Side-chain swaps in a nanobody against a bacterial DUF4186 protein

The target is a bacterial DUF4186 domain-containing protein.

Target sequence: MNTFDPLFARLSRSPFRSRFRLGTKERQYCWDKGAEVIDQHAADFVAKRLAPAAPVNDGKQTPMRGHPVFIAQHATATCCRGCLAKWHNIAQGQPLSDEQQQYVVAVIHHWLVLQMNTP

Starting nanobody, numbered sequentially along the chain: EVQLVESGGGLVQPGGSLTLSCAASGSIDYLIIMAWYRQAPGKKRELVAEIYSFDFIDYMDSVKGRFTISRDNAKNSVYLQMNSLRAEDTAVYYCAAGLRRRKREYTPHWGQGTLVTVSS

Every structure and binding outcome described here is computed rather than measured.

The nanobody's I32, in CDR1, rests against target D44, while its Y52, in CDR2, lies on target F45 and K48 and hydrogen-bonds to R49. Is the I32→R + Y52→E mutant a stronger binder than the starting design? No, it is predicted to be weaker, and the start remains the working design. The mutant has no reliable placement, so its contacts are unknown. Losing two nonpolar surfaces may cost more than the new charges repay.

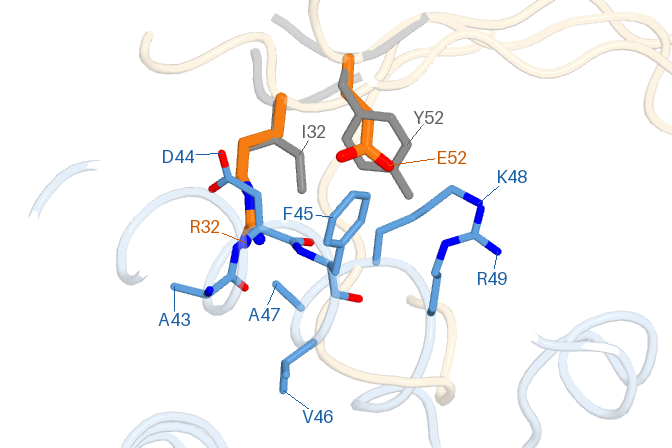
I32→R + Y52→E overlaid on the earlier pose near target D44, F45, K48 and R49, with old side chains gray, new ones orange and target residues blue. In every panel, a dashed line is a polar contact in that particular model; the description keeps to bonds found in a majority of the models.

G98, in CDR3, makes no lasting contact with the target. Does G98→Y raise binding? It does, by a large predicted margin, and this mutant becomes the working design. The new ring lies against target K48, probably covering the hydrocarbon stem of the lysine as glycine cannot. The nanobody also shifts: its Y106 replaces its Y30 in touching and hydrogen-bonding to target D44, and its Y52 loses the hydrogen bond to target R49.

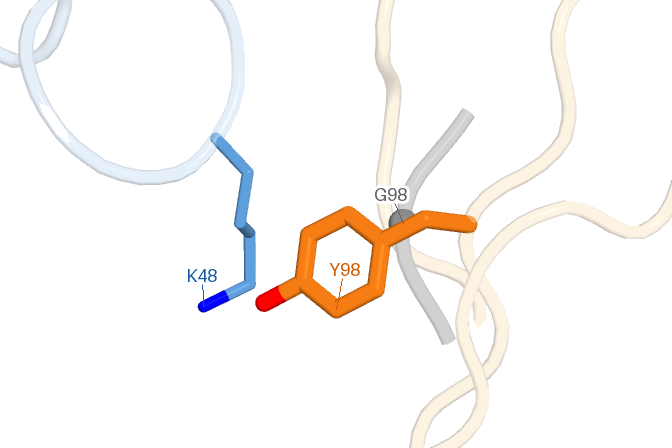
G98→Y beside target K48.

F56, in CDR2, sits against target F45 and F70, and R100, in CDR3, touches target Q40 and forms a salt bridge with D44. Is binding impaired by F56→E + R100→S? Yes, predicted binding is severely impaired. No dependable complex emerges. Putting a carboxylate beside aromatic rings and removing a salt bridge could each do harm.

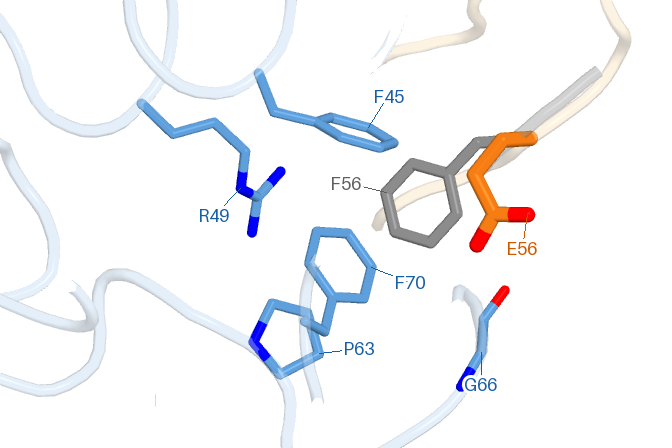
F56→E overlaid on the earlier pose near target F45, R49 and F70.

E50, in CDR2, forms salt bridges with target K48 and R49. In which direction does E50→Y shift affinity? Downward; affinity is expected to drop steeply. Where the mutant would sit is uncertain, but a bulky, neutral tyrosine presumably cannot replace an acid that pairs with both positive charges.

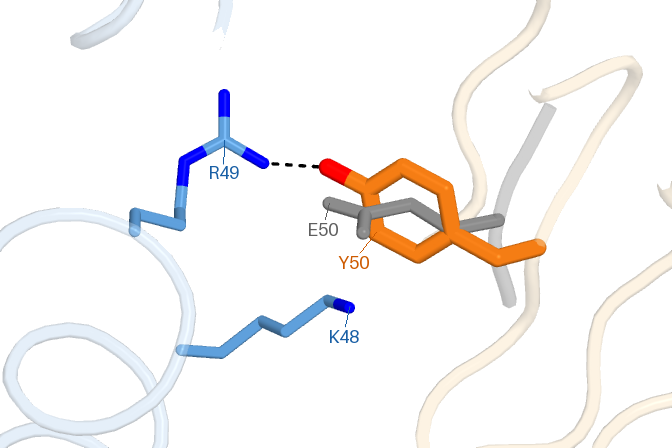
E50→Y beside target K48 and R49.

The nanobody's Y52 now leans on target F45, and its Y98 on target K48. If we introduce Y52→K + Y98→E, does binding go down? Yes, it drops sharply in the prediction. No convincing arrangement is found. Glutamate could in principle pair with the target's lysine, but any such attraction seems a poor trade for two aromatic rings.

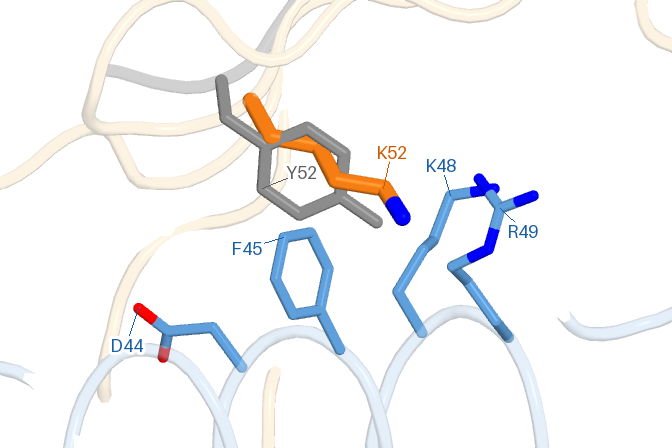
Y52→K overlaid on the earlier pose near target D44, F45, K48 and R49.

The same tyrosines, lying on target F45 and K48, can be exchanged for nonpolar chains. Is binding worse or better with Y52→M + Y98→L? Much worse, as modelled. The mutant again lacks a trustworthy placement. Hydrophobic character alone appears insufficient, and at least one of these positions may need the shape or reach of a ring.

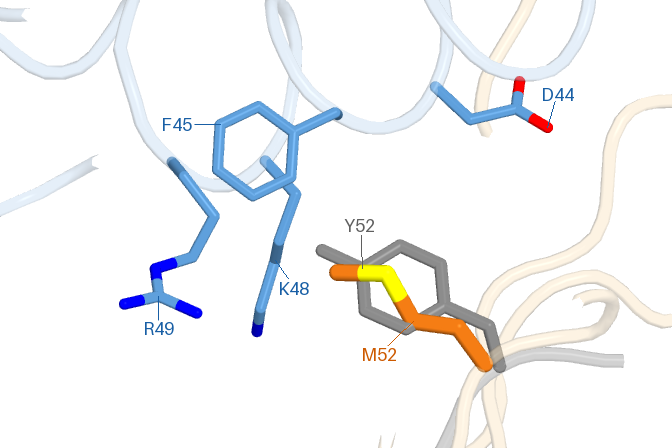
Y52→M beside target D44, F45, K48 and R49.

Y52→W + Y98→A enlarges the ring that meets target F45 and removes the one that meets target K48. Is this mutant a stronger binder than the working design? No, it is predicted to be far weaker. Its W52 spreads over target D44, F45, K48 and R49, while its A98 holds no stable contact. The nanobody's F56 also gains target P63, and its R104 gains target A43 and a salt bridge to D44. Given the earlier result with G98→Y, losing that tyrosine plausibly outweighs these additions, although the tryptophan may share the blame.

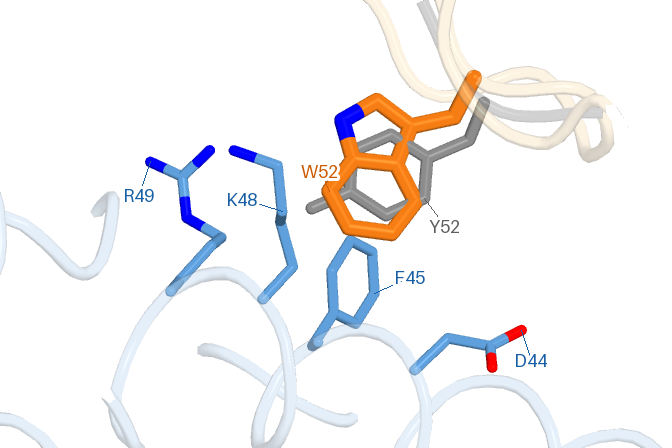
Y52→W beside target D44, F45, K48 and R49.

The nanobody's F56 contacts target F45 and F70, and its R100 contacts target Q40 and D44. Does F56→R + R100→G raise binding? It doesn't; it greatly lowers predicted binding. The complex is too uncertain to yield contacts. Arginine may suit the aromatic patch poorly, and glycine gives up the salt bridge and may loosen CDR3.

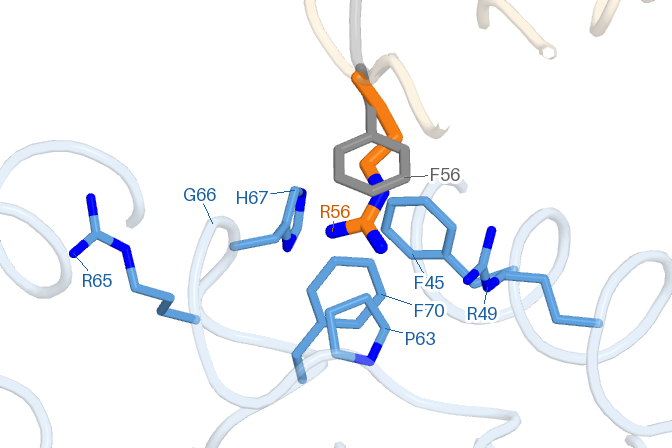
F56→R overlaid on the earlier pose near target F45, R49, R65 and F70.

I33, in CDR1, presses on target K48, and the nanobody's E50 pairs with target K48 and R49. Is binding impaired by I33→Q + E50→D? Yes, heavily, according to the prediction. Q33 only grazes the lysine, and D50 keeps just the bridge to the arginine. New contacts from the nanobody's Y52, F54 and F56 to target R49, H67 and P63, respectively, do not compensate. Both the polar glutamine and the shorter acid loosen the hold on target K48, which probably explains the loss.

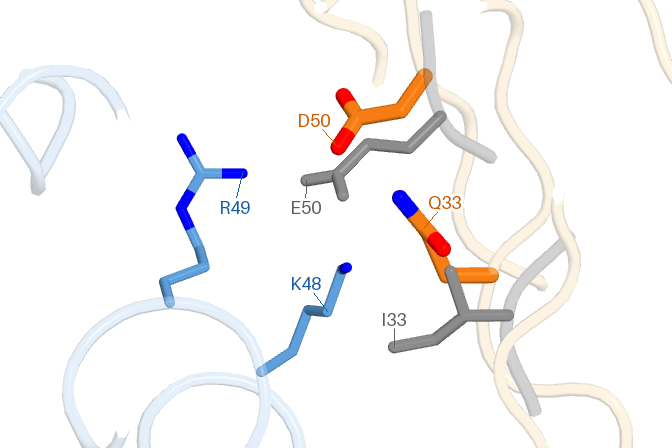
I33→Q + E50→D beside target K48 and R49.

The nanobody's Y52 touches target F45, while R104, in CDR3, lies along target Q101 and Q102. Which way does Y52→K + R104→S move affinity? Downward, and the expected fall is large. No binding geometry can be trusted here. The new lysine would replace a ring with a positive charge near target K48 and R49, and serine would shorten the reach of CDR3, but the two effects cannot be separated.

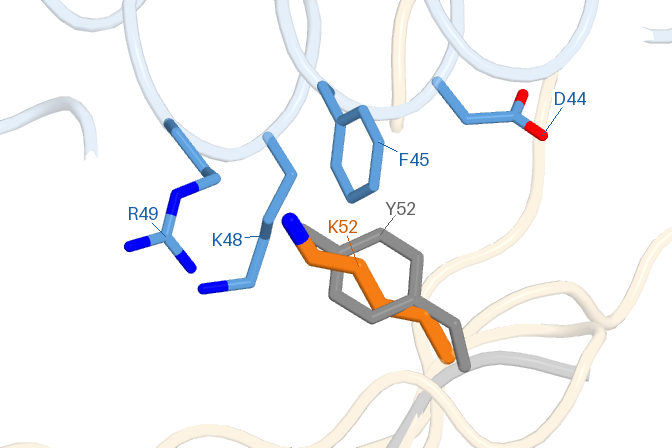
Y52→K superimposed on the earlier pose near target D44, F45, K48 and R49.

The nanobody's F56 nestles against target F45 and F70. If we introduce F56→P alone, does binding go down? Yes, modelled binding drops a long way. The mutant finds no well-defined position. This single swap shows that the site matters, though proline could act either by removing the aromatic contact or by distorting the CDR2 backbone.

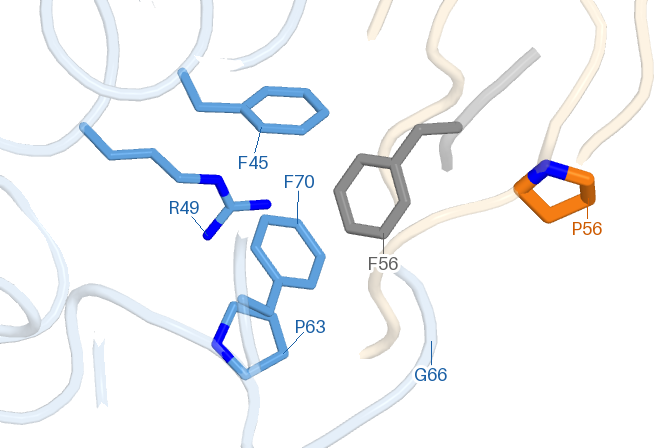
F56→P beside target F45, P63 and F70.

The nanobody's R100 rests on target Q40 and pairs with target D44. Is binding worse or better with R100→Y? Far worse, by prediction. The tyrosine makes no consistent contact with the target. This suggests that the position needs arginine's positive charge and flexible reach, and that bulk is no substitute.

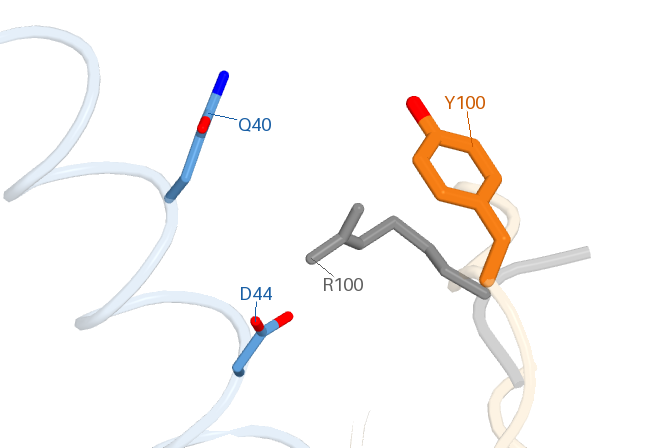
R100→Y beside target Q40 and D44.

F54, in CDR2, covers target H41 and F45, while the nanobody's R100 engages target Q40 and D44. Is the F54→S + R100→W mutant a stronger binder than the working design? No, it is computed to be weaker. Its S54 keeps only target H41, and its W100 scarcely brushes target D44, although its Y52 gains contact with target K48 and R49, including a hydrogen bond to the latter. The lost ring contact and the lost salt bridge may both contribute.

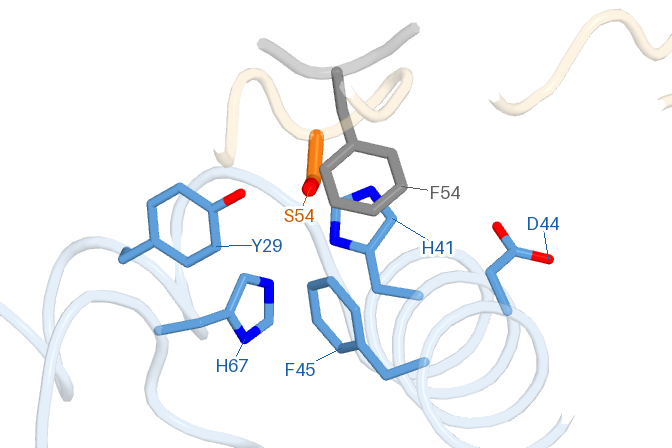
F54→S beside target H41, D44 and F45.

In CDR3, K103 hardly reaches target D98, and Y106 lies on target D44 and A47, hydrogen-bonding to the aspartate. Does K103→R + Y106→F raise binding? It does in the prediction, and both swaps enter the working design. R103 makes a backbone hydrogen bond with target Q40. F106 loses the hydroxyl's hydrogen bond but touches target K48 as well as D44 and A47. The hydroxyl therefore seems dispensable, though either swap could supply the gain.

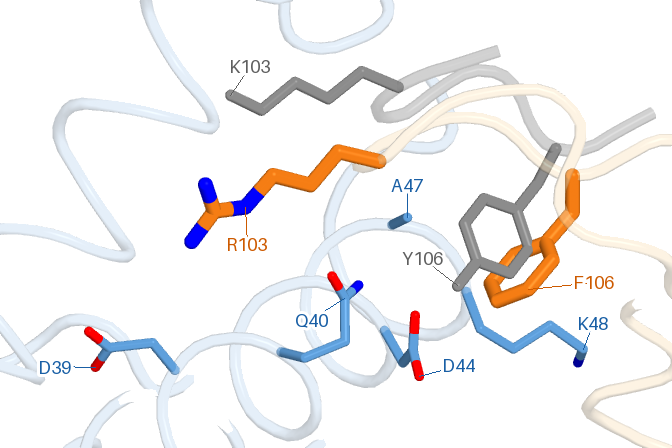
K103→R + Y106→F beside target Q40, D44, A47 and K48.

The nanobody's R104 now forms a salt bridge with target D98 and lies along Q101 and Q102, while its F106 covers target D44, A47 and K48. Is binding impaired by R104→F + F106→L? Not at all; predicted binding is enhanced, and this mutant becomes the working design. F104 fits against target A43, Q101, Q102 and V105, and L106 keeps its predecessor's partners. The nanobody's I32 also gains contact with target D44, and its R103 with target A43. Covering nonpolar surface between the target's helices may be worth more than the surrendered salt bridge, though the leucine may help too.

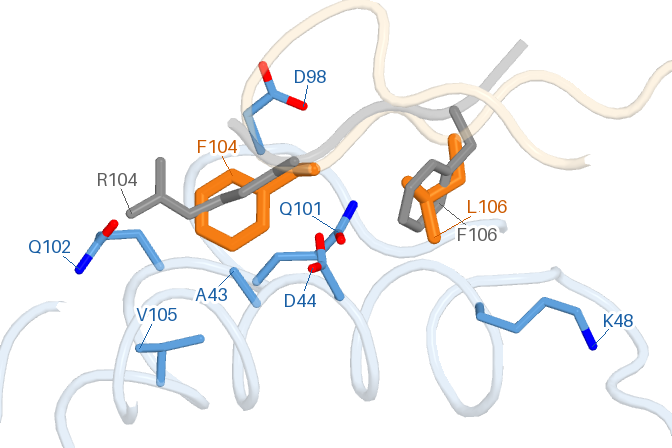
R104→F + F106→L beside target A43, D44, K48, Q101, Q102 and V105.

The nanobody's F104 spans target A43, Q101, Q102 and V105. In which direction does F104→D shift affinity? Downward; affinity is expected to drop. Aspartate touches target Q101, makes a backbone hydrogen bond with it and hydrogen-bonds to target Q102. It misses target A43 and V105, however, and the nanobody's R103 also leaves A43. The polar contacts apparently do not repay the lost nonpolar ones.

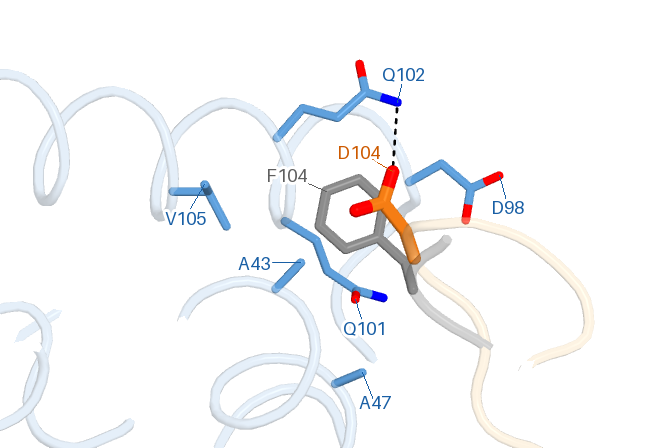
F104→D beside target A43, Q101, Q102 and V105.

The same phenylalanine, reaching from target A43 to V105, can be exchanged for a small hydrophobic residue. If we introduce F104→V, does binding go down? Yes, computed binding drops. Valine touches only target D98, and the nanobody's R103 again loses target A43. Together with the aspartate result, this suggests that the side chain must be large enough to span the patch.

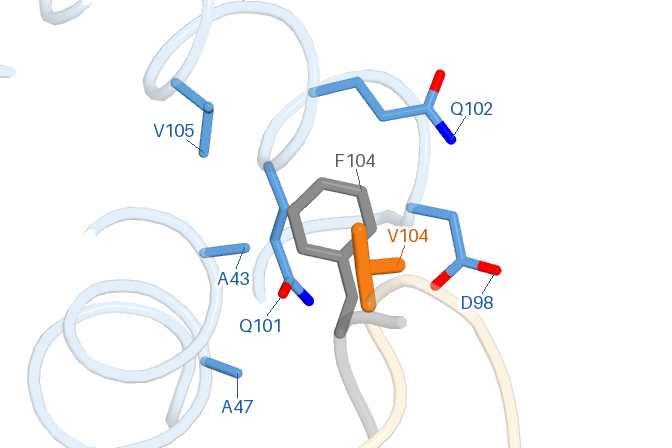
F104→V beside target A43, D98, Q101, Q102 and V105.

The nanobody's F56 still meets target F45 and F70, and its R100 target Q40 and D44. Is binding worse or better with F56→L + R100→L? It is predicted to be much worse. No credible placement results. Leucine keeps position 56 nonpolar but cannot form a salt bridge at position 100. Since replacing that arginine alone is already costly, this pair cannot tell us whether position 56 tolerates leucine.

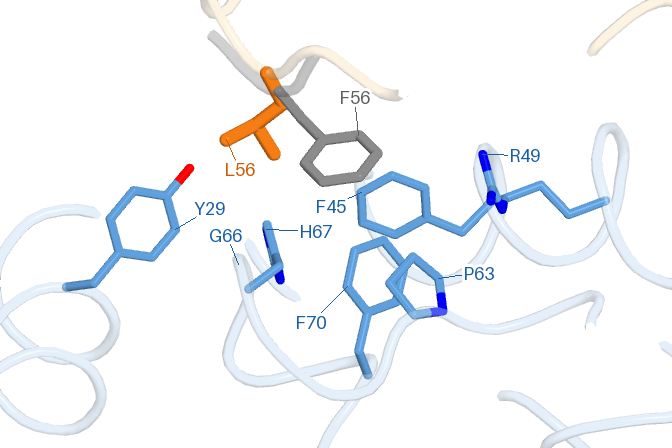
F56→L overlaid on the earlier pose near target F45, P63 and F70.

The best design overall carries G98→Y + K103→R + R104→F + Y106→L. It is predicted to bind far better than the start, and its interface is modelled with confidence.

Its sequence is: EVQLVESGGGLVQPGGSLTLSCAASGSIDYLIIMAWYRQAPGKKRELVAEIYSFDFIDYMDSVKGRFTISRDNAKNSVYLQMNSLRAEDTAVYYCAAYLRRRRFELTPHWGQGTLVTVSS

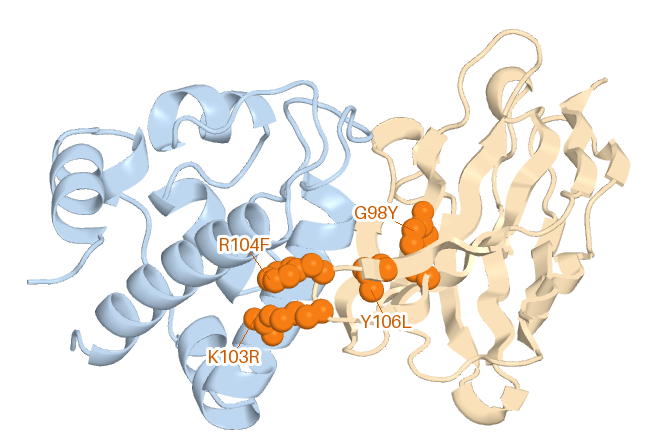
The whole final complex, with the target pale blue, the nanobody pale orange and the side chains that differ from the start as orange spheres.

The predictions favor a binder that grips the target's helix from Q40 to R49, with particular attention to K48. The nanobody's I33, Y98 and L106 surround that lysine, its framework Y37 hydrogen-bonds to it, and its E50 pairs with both the lysine and target R49, which also meets the nanobody's D58. Along the same helix, arginine at nanobody position 100 matches target D44. Single swaps directly support glutamate at 50, tyrosine at 98 and arginine at 100.

The predictions also favor aromatic rings in two places. The nanobody's Y52, F54 and F56 cluster on target F45, although only position 56 is tested alone, and its F104 spans target A43, Q101, Q102 and V105. Nanobody position 106 does well with a hydrophobic side chain and appears to need neither a ring nor a hydroxyl. Its R102 and R103 add polar links to target D98 and Q40, respectively.

The predictions argue against putting charges or proline into the aromatic cluster, shrinking nanobody positions 98 or 104, and giving up the salt bridges at 50 and 100. Extra contacts elsewhere do not rescue predicted binding in mutants that loosen their hold on target K48.